Sequence edits at the interface of a nanobody with a DUF600 family protein

The target was a DUF600 family protein from Gammaproteobacteria: MRTDQEIYNDIGSVLLSIAPENASKVIMRAELSPENDHCKCEFDYINADTGNTDWFSAGAQANGDLFDFLVELRNYFLDNFKSKEKPFWHGCEVTVDVEALKINIEFKYEN

The starting binder was a nanobody (VHH) of 118 residues: EVQLVESGGGLVQPGGSLTLSCAASGFLFDNSIRAWYRQAPGKKRELVAGIYGSGYTRYMDSVKGRFTISRDNAKNSVYLQMNSLRAEDTAVYYCAAIQDLIDNEGYWGQGTLVTVSS

Modelled complex:
Amino acid sequence: MRTDQEIYNDIGSVLLSIAPENASKVIMRAELSPENDHCKCEFDYINADTGNTDWFSAGAQANGDLFDFLVELRNYFLDNFKSKEKPFWHGCEVTVDVEALKINIEFKYEN
Amino acid sequence: EVQLVESGGGLVQPGGSLTLSCAASGFLFDNSIRAWYRQAPGKKRELVAGIYGSGYTRYMDSVKGRFTISRDNAKNSVYLQMNSLRAEDTAVYYCAAIQDLIDNEGYWGQGTLVTVSS
């Protein structure tokens, strides 16, 4: 079983590989079904020249890979989340800062 | 703690070649994201080339066909082969890695100077 850091590296790698050429930042907003049988992913980027945010789409391979990695990540949380305080997450927002080479993830829980 | 050390910079004539090396000390996963950036005086730091967890590579347009990024995970190292060098390639070159989700920060080397001049 892989660590969460290894899974994040793969998610970041896909986002960087599909990023528009002029992106300073890439944002993925994902919702993962409770049954792990589909994922809804939306993508935005920040244009390095203008500072404007615009959307983009990923191809079928990238969407499939991200789906598989998000399922793996949620399973990691289920296996390693021992606190009874938090339900498992249903979605996330992943941000990759291309200029600073940073990854951040915000999980969405019950609501 | 991860430290990145670049080597291989120097003075070279236009049309020449250099190989930059980046050795990491400390632990990096085999699928860590690795990249080369450069910064010329008075300019913003820019991504030159990236090599990602899947092995996918990306290059800035001005270096495509001239530069090649590669990695050797057994040596914890990445390389940038620079061919057909031009004056505008003169810059300090930095290697970078990302691995730490909790910290959200990339790791950066101290840089190696490449000067392309007659």
């Amino acid at each position: 079983m892989r660590t969460d850091q290894e899974i994040y590296n793969d998610i970041g790698s896909v986002l960087l590989s599909i990023a528009p050429e002029n992106a300073s930042k890439v944002i993925m907003r994902a919702e993962l079904s409770p049954e792990n049988d589909h994922c809804k992913c939306e993508f935005d980027y920040i244009n390095a020249d203008t500072g404007n945010t615009d959307w983009f789409s990923a191809g079928a391979q990238a969407n499939g890979d991200l789906f598989d990695f998000l399922v793996e990540l949620r399973n990691y949380f289920l296996d390693n989340f021992k606190s009874k305080e938090k339900p498992f997450w249903h979605g996330c927002e992943v941000t990759v800062d291309v200029e600073a080479l940073k990854i951040n993830i915000e999980f969405k829980y019950e609501n | 703690e991860v430290q990145l050390v670049e080597s291989g910079g120097g003075l070279v004539q236009p049309g020449g070649s250099l190989t930059l090396s980046c050795a990491a000390s400390g632990f990096l996963f085999d699928n860590s994201i690795r990249a080369w950036y450069r910064q010329a005086p008075g300019k913003k730091r820019e991504l030159v080339a990236g090599i990602y967890g899947s092995g996918y590579t990306r290059y800035m347009d001005s270096v495509k066909g001239r530069f090649t990024i590669s990695r050797d995970n057994a040596k914890n190292s990445v390389y940038l082969q620079m061919n057909s060098l031009r004056a505008e390639d003169t810059a300090v070159y930095y290697c970078a890695a990302i691995q730490d989700l909790i910290d959200n920060e990339g790791y950066w080397g101290q840089g190696t100077l490449v000067t392309v001049s007659s």

The site combined a helical face of the target, from Gln5 to Ser17, with the following loop and a strand-and-loop segment around Val98 to Ile103. At the start, the binder's CDR1 lay along the helix, CDR2 met its far end, and CDR3 and nearby framework residues reached the strand-and-loop segment. Residues are numbered sequentially along each chain, not by an antibody scheme. All structures were computed, and the effect of each edit was inferred from those predictions rather than measured. Each design was made from the current lead, initially the starting binder.

Phe29 to Val in CDR1, together with Glu105 to Arg in CDR3, was predicted to make the binder hold the target more loosely. Phe29 had rested against target Gln5 and Glu6, whereas the smaller valine only grazed Gln5 and Asn9. Glu105 had lain against target Lys102, but arginine found no stable partner, possibly because of charge repulsion. Either edit could have been responsible, and neither was kept.

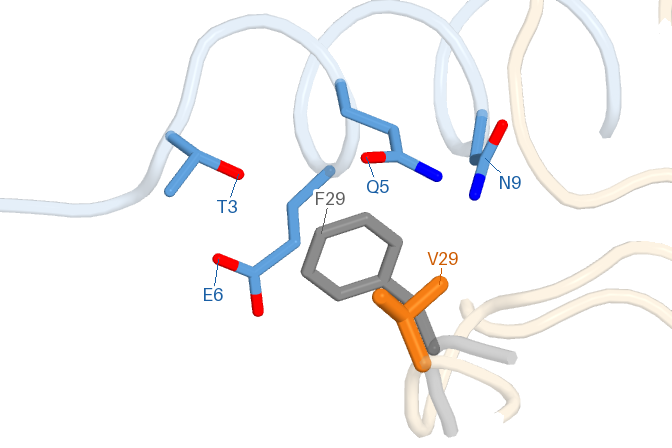
Phe29 to Val, with the old side chain in gray, the new one in orange, and target Thr3, Gln5, Glu6 and Asn9 in blue. Each close-up shows one of several predicted models, with close polar atoms joined by dashes; only those that persist from model to model count as bonds in the text.

Once the binder's CDR3 carried Leu101 to Met, it was expected to bind more tightly. Leucine had contacted target Tyr8. Methionine lay between helix and strand, against target Asn9, Gly12, Leu101, Lys102 and Ile103, while its backbone formed hydrogen bonds with Asn9 and the backbone of Ile103. Its flexible, unbranched side chain probably let the loop settle between these surfaces. This design became the current lead.

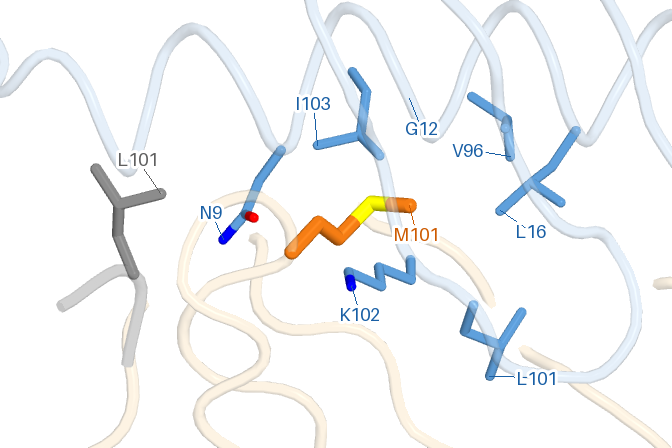
Leu101 to Met, with the old binder laid onto the new pose, among target Asn9, Gly12, Leu16, Leu101 and Ile103.

A design combining Ser32 to Ala in CDR1 with Ile102 to Pro in CDR3 was predicted to associate less readily than the current lead. Position 32 only brushed target Asn9 in either form. Proline kept the contact with target Tyr8 but exchanged Ile103 for Ile105, and the binder shifted, losing framework hydrogen bonds to target Glu99. Proline may have constrained the loop beside Met101, although its effect was not isolated.

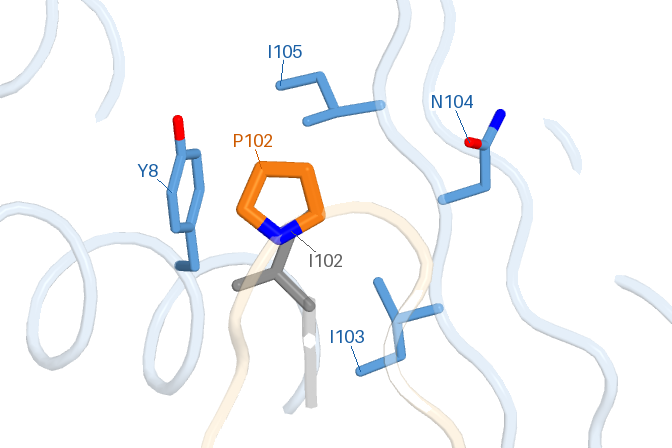
Ile102 to Pro beside target Tyr8, Ile103, Asn104 and Ile105.

In the model, Ile98 to Gly looked like a far worse binder than the current lead. Isoleucine, near the base of CDR3, had packed against target Leu101, which glycine hardly reached. The backbone hydrogen bond from binder Gln99 to target Asn9 also disappeared. Removing the side chain probably cost both hydrophobic contact and support for the loop.

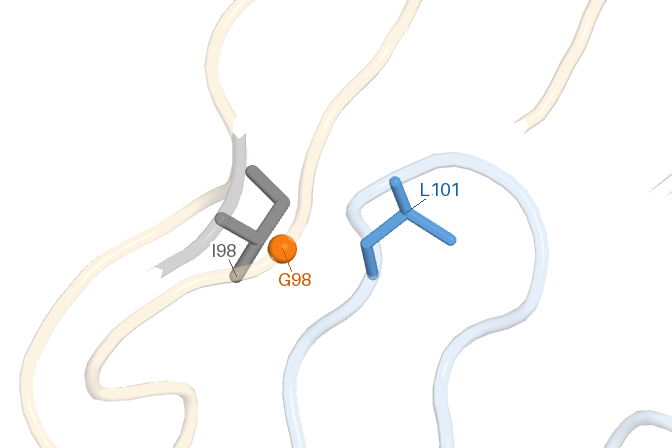
Ile98 to Gly beside target Leu101.

The CDR2 design with Tyr52 to Leu and Tyr56 to Leu was expected to bind less avidly than the current lead. Leu52 retained target Ser13 and Leu16 but no longer reached Ser17, which position 56 still contacted. Binder Gly53 lost its backbone hydrogen bond to target Ser13. A flat ring may cover this part of the helix better, but the paired edits left the cause open.

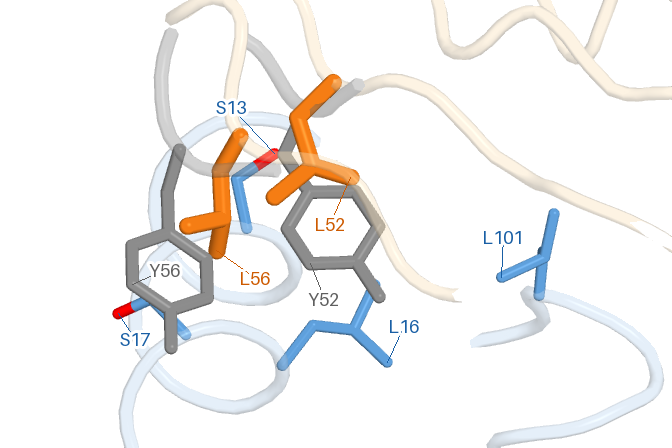
Tyr52 to Leu and Tyr56 to Leu near target Ser13, Leu16, Ser17 and Leu101.

Asn31 to Ser, in CDR1, yielded a much looser predicted binder. The asparagine had formed hydrogen bonds with target Asp10 and the backbone of Glu6. Serine made only glancing contact there, and the bond from binder Gly53 to target Ser13 was lost as well. The shorter side chain apparently could not span the gap in this loop arrangement.

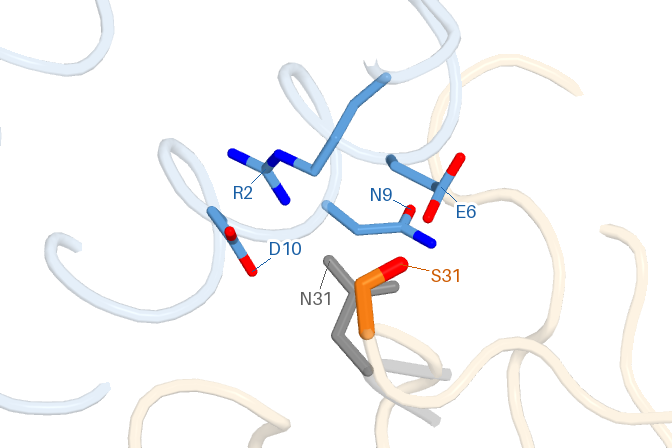
Asn31 to Ser near target Arg2, Glu6, Asn9 and Asp10.

For Phe29 to Gly combined with Asn31 to Ser, the prediction was looser binding than that of the current lead. Glycine gave up the packing against target Gln5 and Glu6. Here Ser31 did form hydrogen bonds, with target Arg2 and Asp10 and, through its backbone, Asn9. A more flexible CDR1 may have let serine approach, which would explain why the setback was smaller than with serine alone.

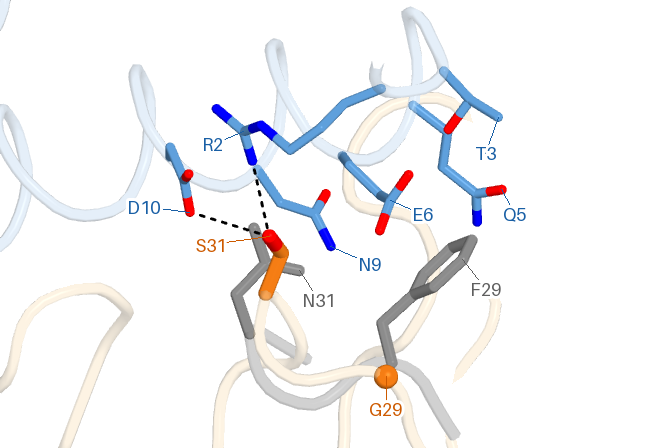
Asn31 to Ser and Phe29 to Gly near target Arg2, Gln5, Glu6, Asn9 and Asp10.

With Asp100 to Thr in CDR3, the binder was predicted to hold the target more tightly. Both residues lay against target Gln5, but binder Ile102 now also packed against that glutamine and Asp103 formed a hydrogen bond with it, while Phe29 lost contact with it. Removing a negative charge near a helix bearing Glu6 and Asp10 may have helped. The edit joined Met101 in the current lead.

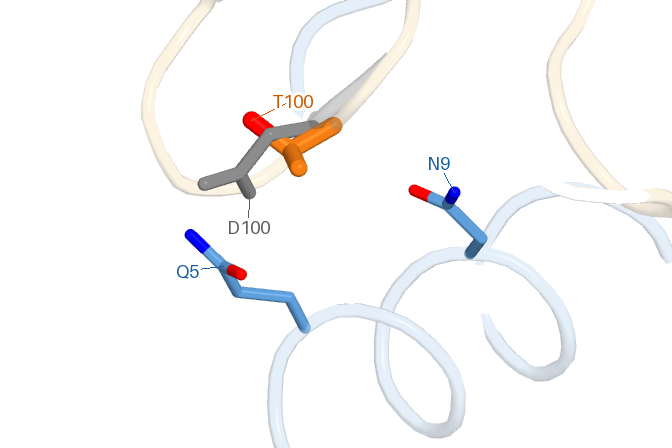
Asp100 to Thr beside target Gln5 and Asn9.

The Asn31 to Asp design was computed to associate less readily than the current lead. Aspartate gained a salt bridge with target Arg2 and kept a hydrogen bond to Asn9, but lost those to Asp10 and the Glu6 backbone. Unlike an amide, its carboxylate cannot donate hydrogen bonds, and repulsion from these nearby acidic residues probably helped outweigh the salt bridge.

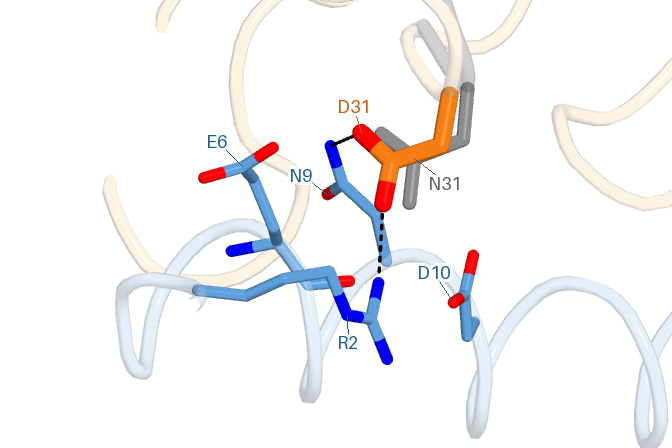
Asn31 to Asp among target Arg2, Glu6, Asn9 and Asp10.

Asn104 to Tyr, in the binder's CDR3, looked neither better nor worse than the current lead in predicted binding. Both side chains rested against target Lys102, and the ring found no additional partner. Some contacts elsewhere lapsed without evident cost, including the hydrogen bond from binder Asp103 to target Gln5. Asparagine was retained.

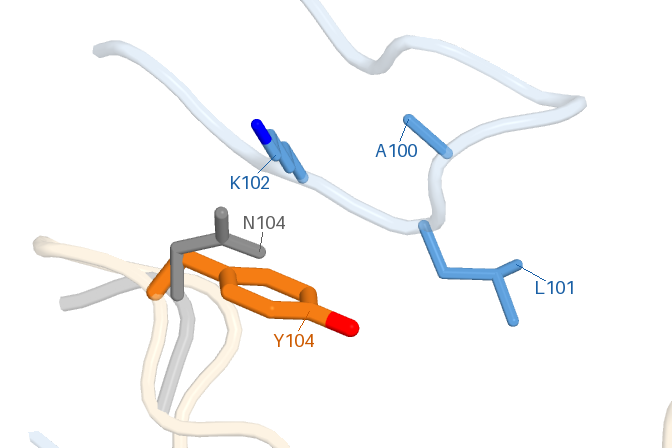
Asn104 to Tyr near target Ala100, Leu101 and Lys102.

The design pairing Asn31 to Tyr with Met101 to Ile was expected to bind far less avidly than the current lead. It could not be placed reliably on the target, so its contacts were unknown. The edits put a bulky ring where an amide had bonded to the helix, and a branched side chain where methionine had fitted between helix and strand. Either might have disrupted the fit.

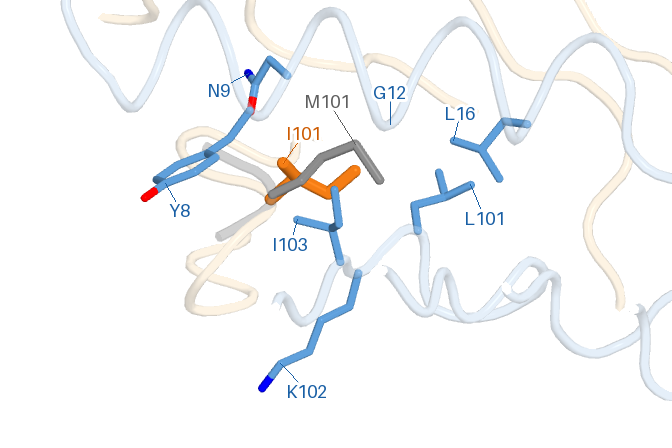
Met101 to Ile with target Tyr8, Asn9, Gly12, Leu16, Leu101 and Ile103.

Ser32 to Met yielded a much looser binder in the prediction, again with no dependable placement on the target. Serine had scarcely touched target Asn9, so its contacts did not explain the result. A long side chain might have crowded the interface or changed the shape of CDR1.

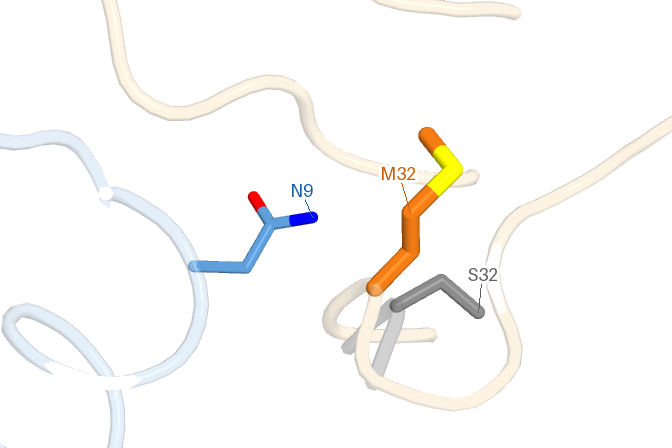
Ser32 to Met beside target Asn9.

For Ile102 to Met, predicted binding was about the same as that of the current lead. Methionine preserved the packing against target Tyr8 and Ile103 and traded Gln5 for Ile105. This largely hydrophobic patch appeared to accept either side chain, and the edit was not carried forward.

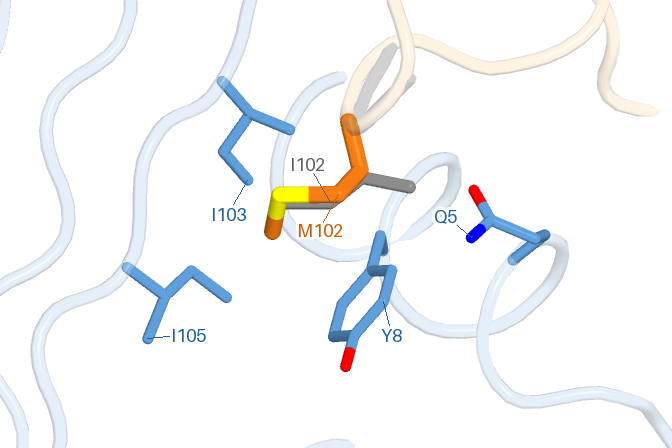
Ile102 to Met near target Gln5, Tyr8, Ile103 and Ile105.

Once Arg58 to Asn in CDR2 and Met101 to Asp were introduced, the binder was expected to bind far more loosely. Asn58 kept a hydrogen bond to the backbone of target Leu16 but no longer reached Ala19. Asp101 held none of methionine's contacts, and the binder moved on the target. Burying a carboxylate among target Leu16, Leu101 and Ile103 would probably be costly, though the shorter residue at 58 may also have contributed.

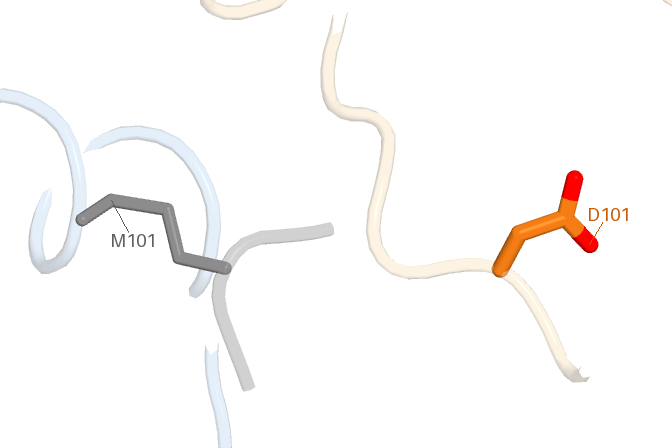
Met101 to Asp, with the old binder laid onto the new pose and no target residue near enough to be drawn.

The Thr100 to Leu design was predicted to associate much less readily than the current lead. Threonine had sat against target Gln5, whereas leucine contacted Asn9, Gly12 and Ile103 and took over the backbone hydrogen bond to Asn9. Binder Met101 lost that bond and now touched target Gln5. The larger, more hydrophobic residue seemed to compete for methionine's place and rearrange the loop.

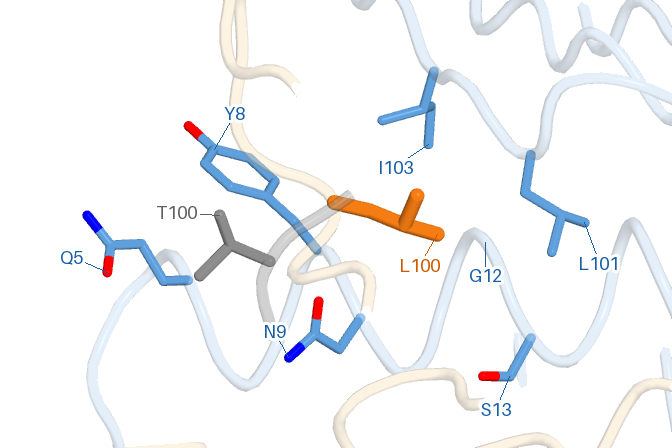
Thr100 to Leu among target Gln5, Tyr8, Asn9, Gly12 and Ile103.

As modelled, the Asn104 to Val design looked like a worse binder than the current lead. Valine still lay against target Lys102, while binder Ile102 lost its contact with target Gln5. Branching close to the backbone may have disturbed CDR3, but so small a change in contacts gave no firm explanation.

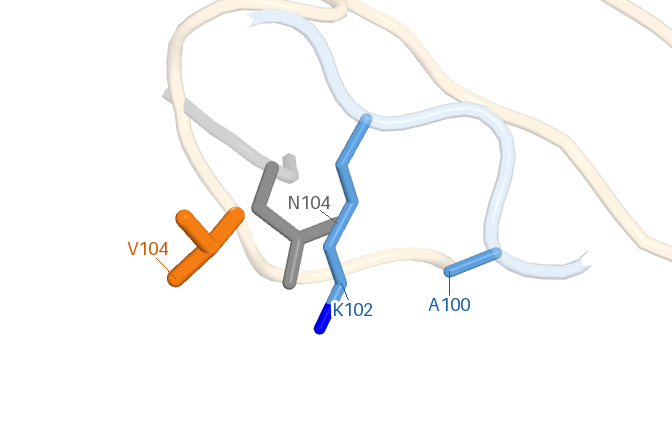
Asn104 to Val near target Ala100 and Lys102.

The Tyr56 to Gln design was expected to bind about as well as the current lead. Glutamine kept the contact with target Ser17, and binder Arg58 added a hydrogen bond to the backbone of target Pro20. An aromatic ring therefore seemed dispensable at position 56 in this setting, although tyrosine stayed in the current lead.

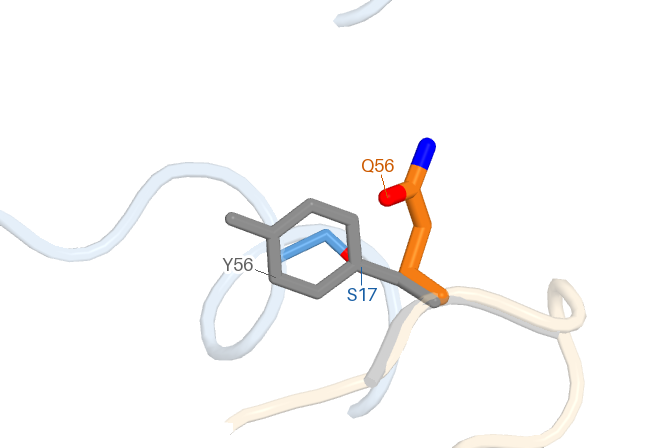
Tyr56 to Gln beside target Ser17.

Tyr52 to Phe and Ser54 to Ala, applied together in CDR2, yielded a tighter predicted binder. Phenylalanine kept the ring against target Ser13 and Leu16 but lost Ser17. Alanine gave up serine's hydrogen bond to target Ser17 and lightly brushed Asp10 and Phe69. Elsewhere, binder Tyr56 gained packing against target Ser13 and binder Tyr37 against target Leu101, while binder Asn31 released target Asn9 and packed against Asp10. Removing the hydroxyl groups may have let the loop seat differently, but neither edit could be credited alone. Both were kept.

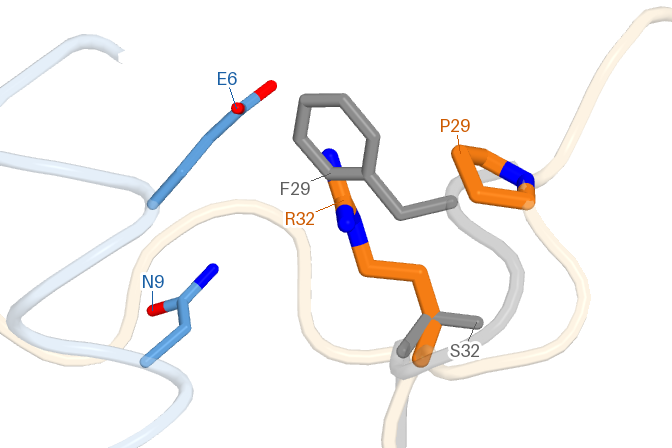

Phe29 to Pro and Ser32 to Arg, with the old binder laid onto the new pose, near target Glu6 and Asn9.The design with Phe29 to Pro and Ser32 to Arg, which had been tried just before those CDR2 edits, was predicted to bind far more loosely than the current lead of that stage, and was not kept. Proline lost the contact with target Glu6, and arginine, like serine, only grazed Asn9. The binder shifted, and its Asn31 lost hydrogen bonds to target Asn9 and the Glu6 backbone. Either proline's rigidity or arginine's bulk could have displaced CDR1. Tyr52 to Phe and Ser54 to Ala were therefore made on a binder that retained Phe29 and Ser32.



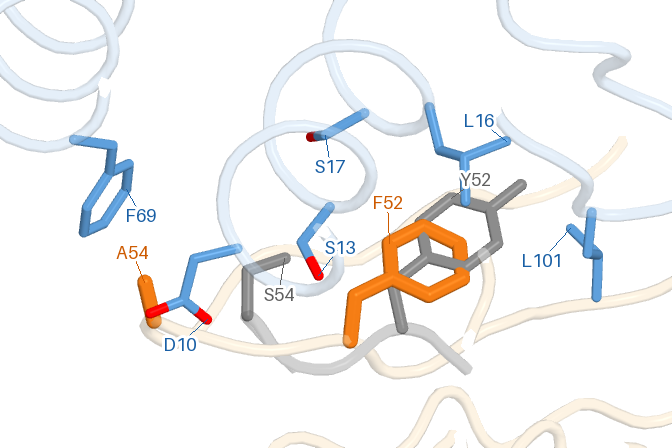
Tyr52 to Phe and Ser54 to Ala near target Asp10, Ser13, Leu16, Ser17, Phe69 and Leu101.

The best design overall carried Tyr52 to Phe, Ser54 to Ala, Asp100 to Thr and Leu101 to Met. It had a confidently modelled interface and was predicted to bind far better than the starting binder. Its sequence was: EVQLVESGGGLVQPGGSLTLSCAASGFLFDNSIRAWYRQAPGKKRELVAGIFGAGYTRYMDSVKGRFTISRDNAKNSVYLQMNSLRAEDTAVYYCAAIQTMIDNEGYWGQGTLVTVSS

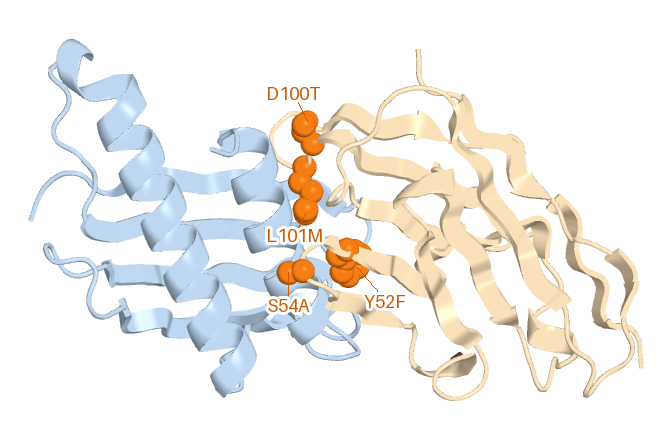
The whole final complex, with the target in pale blue, the binder in pale orange and side chains that differ from the start as orange spheres.

Against this target, the predictions favored a CDR3 that joined helix to strand. Flexible, hydrophobic Met101 reached target Gly12, Leu16, Leu101 and Ile103 while bonding through its backbone. It was best supported by hydrophobic Ile98, a small neutral threonine at 100, and isoleucine or methionine at 102. In CDR1, the predictions favored the neutral amide of Asn31 opposite acidic target Glu6 and Asp10, flanked by Phe29 and a small Ser32. In CDR2, they favored a ring at 52 over target Ser13 and Leu16, best as phenylalanine paired with Ala54, and retained the long Arg58 that bonded to the target backbone at Leu16 and from Ala19 to Glu21.

Binder positions 56 and 104 allowed some variation, accepting glutamine and tyrosine respectively. The predictions disfavored serine or aspartate at 31, methionine at 32, glycine at 98, leucine at 100 and valine at 104. Replacing Phe29 or Arg58, or introducing leucine at 52 and 56, isoleucine or aspartate at 101, or proline at 102, also accompanied weaker predicted binding, but these edits were tested only in pairs, so their individual costs remained uncertain.